# Minibinder variants against an HPr domain-containing protein

The target is an HPr domain-containing protein from Gammaproteobacteria.

Target sequence: MPAREIEIINKLGLHARASAKFVGVAGQFKETTIRVGRTPEPETMIDGKSIMAMMMLAAGKGTTIHLQTQGEQEHEAMDALVDLINRYFDEGE

Starting binder sequence: SKKAQRRLIKRILKLIEDILDVMEEELPEGGRKRREKFLIGQIVKFFLKNLSLEVYEELVKKGLNSKNKQLRKFMKKVKKQYDKESQ

A model of the two together, with the target as the first chain:
């Protein structure tokens, strides 16, 4: 089960647009569970395919999130989500 | 506490407003209906999973009485779908 700590680096953080892009990428991996949290503890992890849950994290710029993927294509899903985050969610900043 | 509950409801309604604004700004008119239907499904699923009936009912009441016309219209659709799925 891949697990990463990754910093949110785009200016607006996990606001509506960024969260929608995250969920869109996550949804491409239908047989992969995606969990996101502000801490590594299981009770803080939310469904990375839920736009409401993602926005409720309130992860602003500079926040480190914990990302876990499990199932078919778990490595591909992790790579895609990390790449999206590191591209500033395609927001230019 | 009822104060914490009201803050949560306000936050959820604000998040829904933000999502609706993104849809309006980013999607062509033809794509909005399909995306709206998908969004309603995700929100109803989130409400059924994460909110007590008490919190849901107060949230919907507040959303249906919002001064934001777009939110009122959207919340009517959410309520209709929630009632269907909660049966």
């Amino acid at each position: 089960m891949p697990a990463r700590e990754i910093e949110i680096i785009n200016k607006l953080g996990l606001h509506a647009r960024a969260s929608a892009k995250f969920v869109g990428v996550a949804g491409q991996f239908k047989e992969t569970t995606i969990r996101v949290g502000r801490t590594p503890e299981p009770e803080t992890m939310i469904d990375g395919k839920s736009i409401m849950a993602m926005m409720m994290l309130a992860a602003g710029k500079g926040t480190t999130i914990h990302l876990q993927t499990q199932g078919e294509q778990e490595h591909e899903a992790m790579d895609a989500l990390v790449d999206l985050i590191n591209r500033y969610f395609d927001e230019g900043e | 506490s009822k104060k914490a509950q009201r803050r949560l409801i306000k936050r959820i309604l604000k998040l829904i407003e933000d999502i609706l604004d993104v849809m309006e700004e980013e999607l062509p008119e033809g794509g909005r209906k399909r995306r709206e239907k998908f969004l309603i499904g995700q929100i109803v699923k989130f409400f059924l999973k994460n909110l007590s009936l008490e919190v849901y009912e107060e949230l919907v009441k507040k959303g249906l009485n919002s001064k934001n016309k777009q939110l009122r219209k959207f919340m009517k659709k959410v309520k209709k779908q929630y009632d269907k799925e909660s049966q």

Every structure and every effect on binding described here is computed rather than measured.

## The first helix and the target surface from A16 to M56

The first step, D to Y at position 18 of the binder, is predicted to weaken binding. D18 sits on the first helix and only grazes target A16. The variant cannot be placed reliably on the target, so no contact explains the loss. The starting design remains the running best.

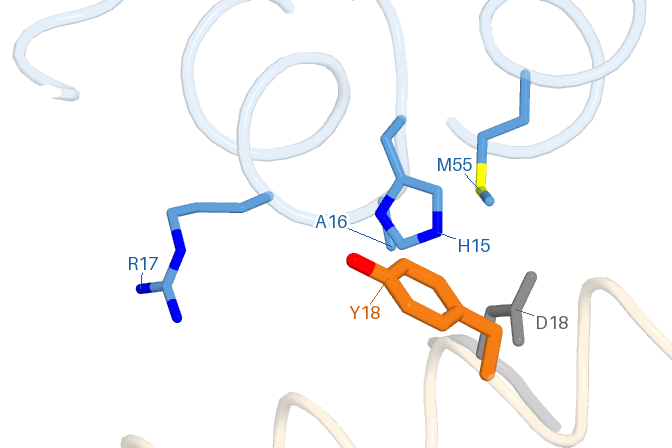
D (gray) to Y (orange) at position 18, overlaid on the earlier pose, with target H15, A16, R17 and M55 in blue. Each close-up shows one of several predicted models, with close polar atoms joined by dashes; a bond that most other predictions lack is treated as absent in the text.

Combining I to Y at position 12 with V to K at position 22 is expected to hurt. Binder I12 brushes target M52 and M56, while V22 rests against target A16 and R17. The new arrangement is uncertain. A lysine beside the target's arginine could be repelled, but either edit may be responsible.

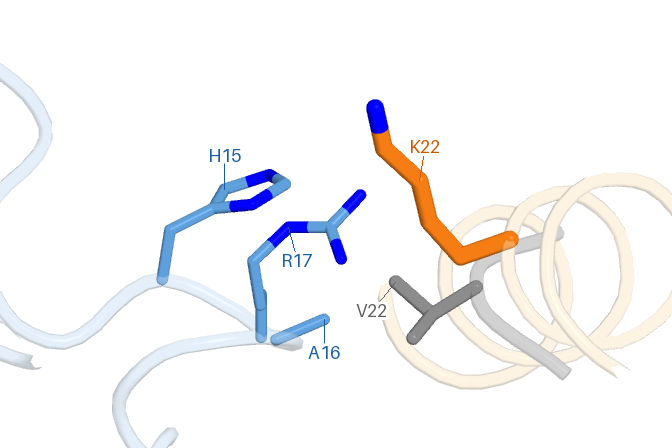
V to K at position 22, overlaid on the earlier pose, beside target H15, A16 and R17.

With E to R at position 26, predicted binding is reduced. Binder E26 forms a salt bridge with target R17. Although the variant has no dependable pose, the likely cause is that an attraction becomes a repulsion between two positive side chains.

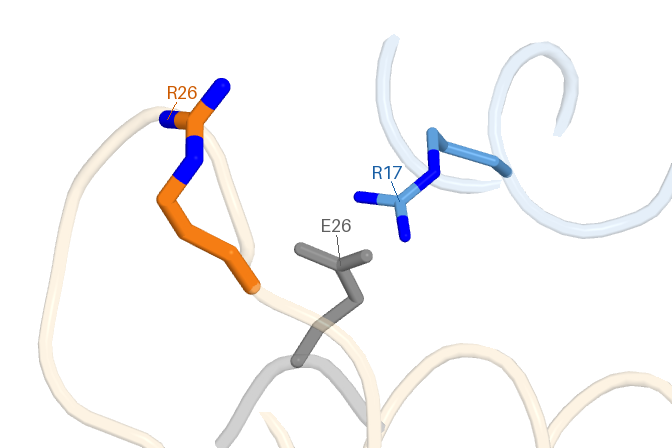
E to R at position 26, with target R17.

Together, R to P at position 11, D to N at position 18 and E to R at position 26 are predicted to impair binding severely. Binder R11 originally lies against target M56, and the variant's contacts are unresolved. Besides repeating the charge reversal, this step removes another acid and puts proline into a helix, where it may disrupt backbone hydrogen bonding.

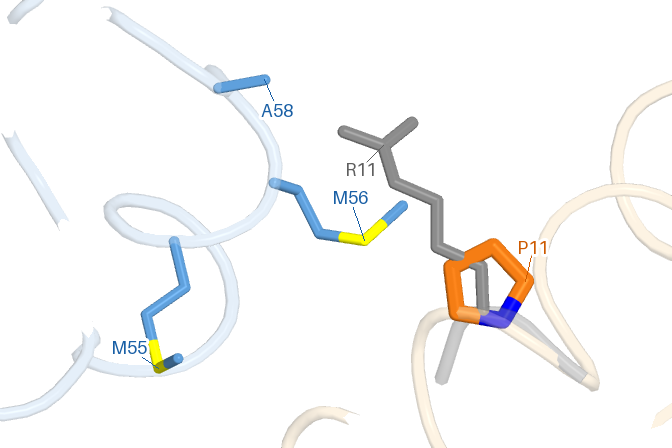
R to P at position 11, overlaid on the earlier pose, near target M55, M56 and A58.

The edit Q to R at position 5 leaves predicted binding essentially unchanged. Neither side chain keeps a lasting contact with the target from this early part of the first helix, which probably explains the tolerance. The edit is not carried forward.

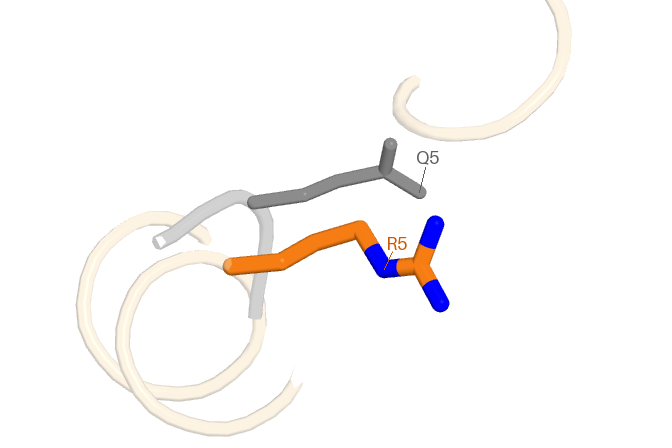
Q to R at position 5, with no target residue close enough to show.

Changing D to M at position 18 is predicted to be harmful. The aspartate has only a glancing contact with target A16, and the methionine variant has no reliable placement. Since both a ring and a flexible nonpolar chain fare worse here, the negative charge may matter more than direct packing.

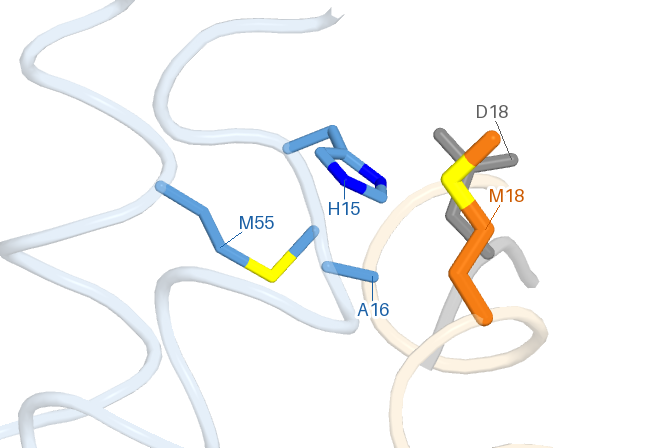
D to M at position 18, near target H15, A16 and M55.

The next step joins L to S at position 8, R to Q at position 11 and E to R at position 26, and is predicted to weaken binding. In the running best, binder L8 skims target M56 and R11 leans on it. How the variant sits is unclear. The reversal opposite target R17 is already unfavorable alone, so little can be concluded about the other two edits.

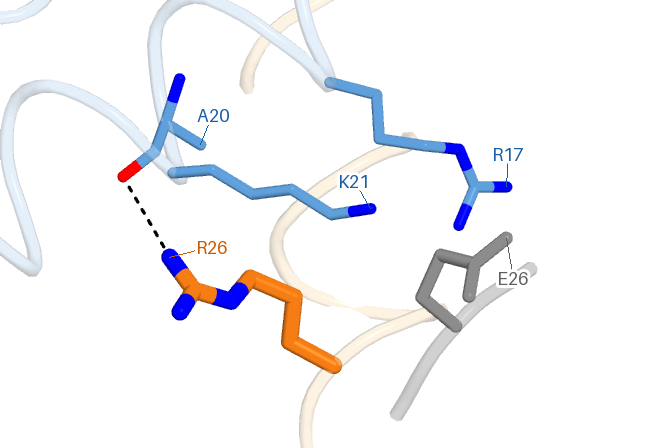
E to R at position 26, with target R17, A20 and K21.

Making L to I at position 15, D to I at position 18 and I to Y at position 19 is expected to hurt. Binder L15 covers target M55 and M56, and I19 meets target I51 and M55. No trustworthy pose emerges afterward. Tyrosine may be too bulky for this nonpolar patch, though the other edits could also account for the result.

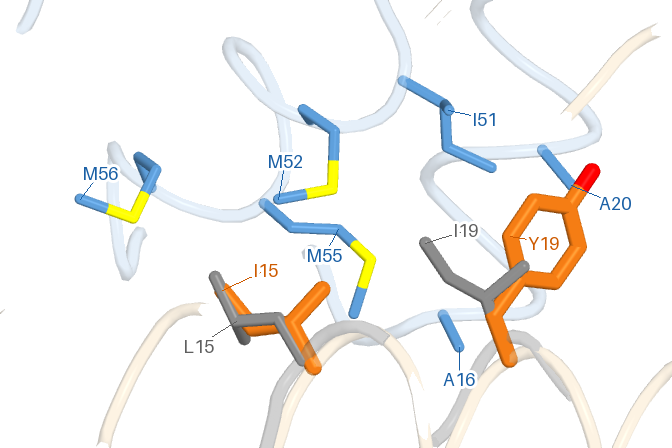
I to Y at position 19 and L to I at position 15, overlaid on the earlier pose, with target A16, A20, I51, M52, M55 and M56.

## Both helices around target M52

With L to W at position 8, I to V at position 19 and I to Y at position 43, predicted binding is reduced. Binder L8 is at the fringe of target M56, while I43, on the second helix, presses against target M52. The new contacts are uncertain. Valine might fall short of target I51 and M55, or the added rings might crowd the interface.

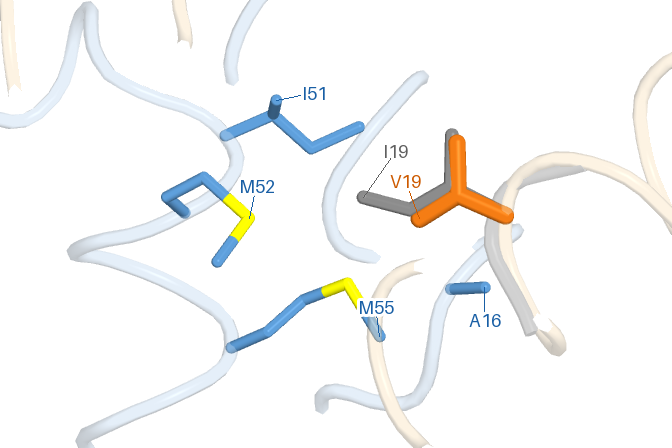
I to V at position 19, overlaid on the earlier pose, with target A16, I51, M52 and M55.

Pairing L to V at position 15 with F to W at position 46 is predicted to strengthen binding greatly. V15 keeps leucine's contacts with target M55 and M56 and adds M52. Where F46 meets only target M52, W46 also reaches A53 and M56, and binder I12 now settles against M56 too.

Flexible methionine side chains fit well against broad aromatic rings, and the smaller valine may let the surfaces close up, although neither edit is tested alone. This variant becomes the running best.

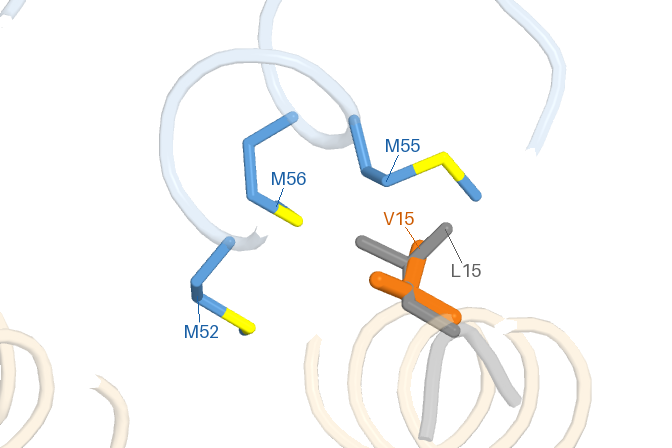
L to V at position 15, with target M52, M55 and M56.

## The target helix bearing A16, R17 and A20

The single edit V to Y at position 22 is predicted to improve binding. Tyrosine retains valine's contacts with target A16 and R17 and extends to A20. Small alanines plausibly leave room for a ring to lie along this helix, and the added coverage seems to outweigh a lost salt bridge between binder E25 and target R17. Y22 joins V15 and W46 in the running best.

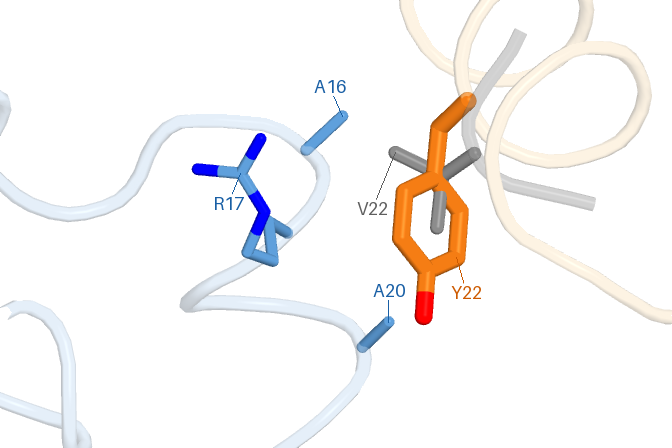
V to Y at position 22, with target A16, R17 and A20.

## The target's K49–S50 loop and M56 edge

As a group, Q to S at position 42, I to Y at position 43 and F to M at position 47 are predicted to be very harmful. Binder Q42 hydrogen bonds to the backbone of target K49 and rests on S50, whereas serine bonds to S50 instead. Y43 keeps isoleucine's contact with target M52, but M47 loses phenylalanine's faint one. The contacts single out no cause, though tyrosine may fit poorly.

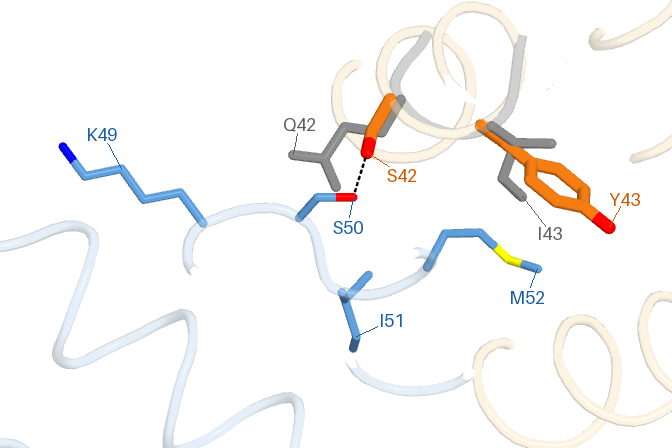
Q to S at position 42 and I to Y at position 43, with target K49, S50, I51 and M52.

After R to W at position 11, Y to E at position 22 and Q to Y at position 42, predicted binding is sharply reduced. The step replaces side chains that hydrogen bond to the target backbone at M56 and K49, and removes the ring covering target A16, R17 and A20. Any of these losses could matter, and the variant has no clear pose to distinguish them.

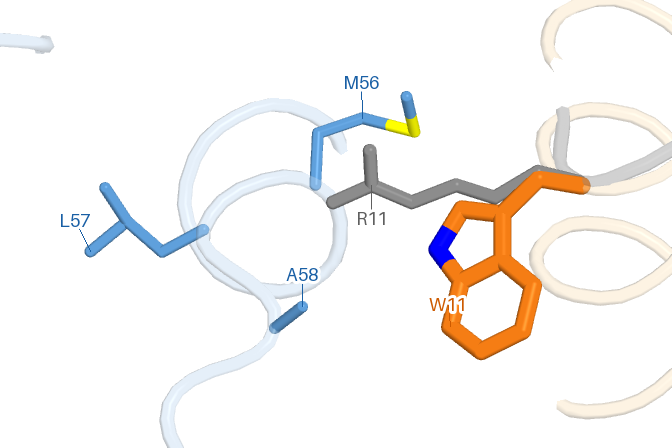
R to W at position 11, overlaid on the earlier pose, with target M56, L57 and A58.

On its own, R to I at position 11 is predicted to impair binding. Both side chains lie against target M56, but only arginine can hydrogen bond to its backbone. This suggests that nonpolar contact alone cannot replace the long, polar side chain, and the running best keeps R11.

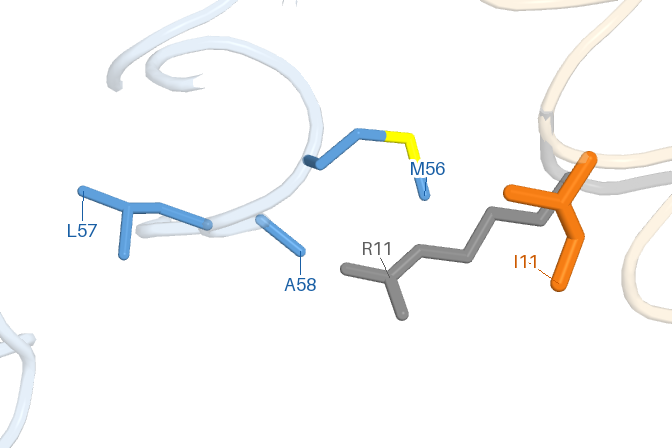
R to I at position 11, with target M56, L57 and A58.

## The surface around target I51 and M55

Combining I to Y at position 19 with E to D at position 26 is expected to hurt considerably. Y19 still meets target I51 and M55, and D26 preserves the salt bridge with target R17. However, binder Q42 loses its bond to the target's K49 backbone and its contact with S50, touching I51 instead. The larger ring or the shorter acid may shift how the binder sits.

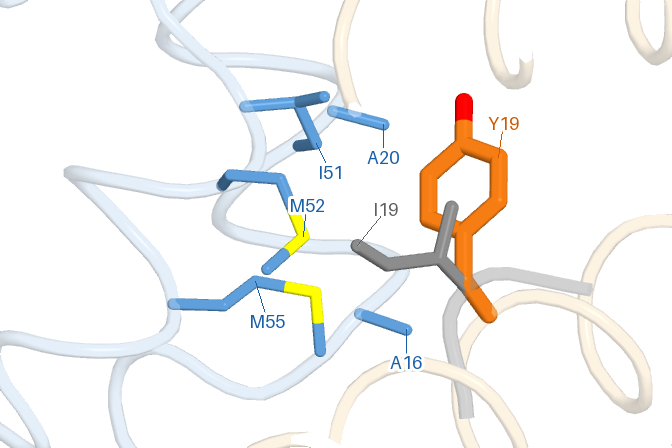
I to Y at position 19, with target A16, A20, I51, M52 and M55.

The step with I to L at position 19, R to F at position 35 and I to V at position 43 is expected to help. L19 adds target A16 to the existing contacts with I51 and M55. F35 reaches target I51 from a position where arginine has no stable partner, and V43 stays on target M52.

Elsewhere, binder Q42 trades packing against target S50 for I51, and V15 loses touch with target M56. Fuller burial of I51 may explain the gain, but no single edit can be credited. All three enter the running best.

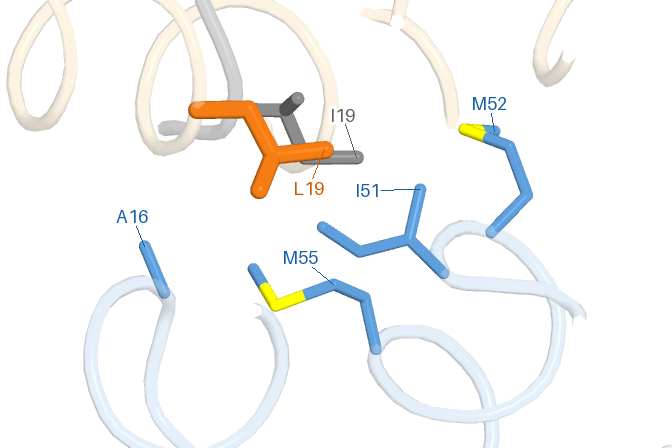
I to L at position 19, with target A16, I51, M52 and M55.

Pairing D to E at position 18 with Q to S at position 42 is predicted to be harmless, with no clear gain. E18 keeps the negative charge and lies against target M55, which aspartate only grazes. Glutamine's hydrogen bonds to the target backbone at K49 and I51 give way to serine's bonds with S50 and the backbone of I51 and M52.

Binder V15 also regains target M56, and binder F38 meets target V23. Serine is thus tolerated in this setting, hinting that the earlier loss involving it owes more to its companion edits. The running best stays as it is.

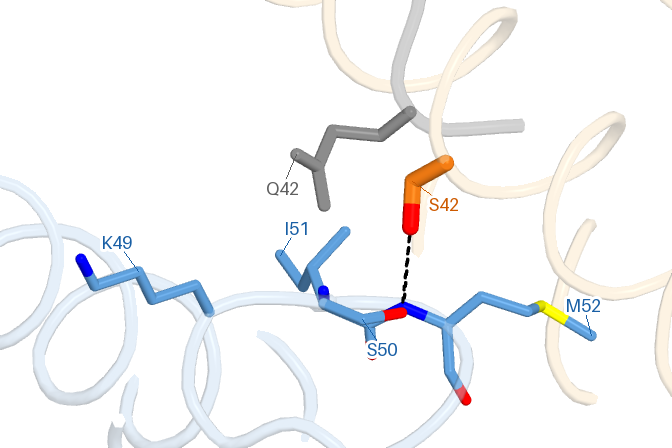
Q to S at position 42, with target K49, S50, I51 and M52.

## The whole interface

The best design overall carries V15, L19, Y22, F35, V43 and W46, and is predicted to bind far more strongly than the starting design.

Final binder sequence: SKKAQRRLIKRILKVIEDLLDYMEEELPEGGRKRFEKFLIGQVVKWFLKNLSLEVYEELVKKGLNSKNKQLRKFMKKVKKQYDKESQ

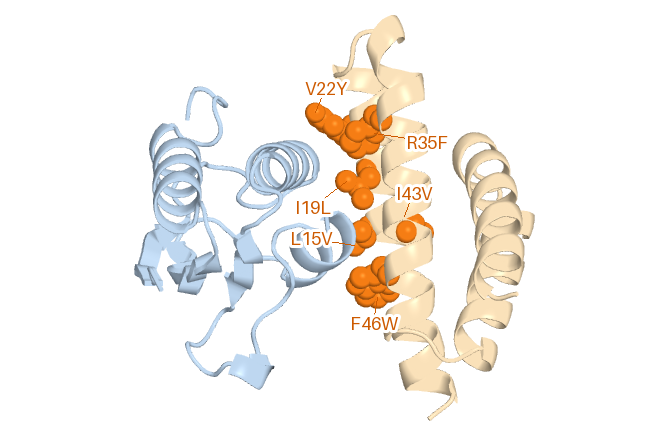
The final complex, with the target pale blue, the binder pale orange and side chains that differ from the start as orange spheres.

The predictions favor a nonpolar face over target I51, M52, M55 and M56. Aliphatic side chains at binder positions 12, 15, 16, 19 and 43 supply much of it, with tryptophan at 46 spanning target M52, A53 and M56, and phenylalanines at 35 and 38 against target I51. Tyrosine at 22 extends coverage along target A16, R17 and A20.

Around this face, they favor arginine at binder position 11 for the target's M56 backbone, glutamate at 26 opposite target R17, glutamine or possibly serine at 42 for hydrogen bonding, and an acid at 18. They disfavor arginine at 26, isoleucine at 11, and tyrosine or methionine at 18. Proline at 11, charged residues at 22 and tyrosine at 19 or 43 also look best avoided, though that evidence comes only from combined edits.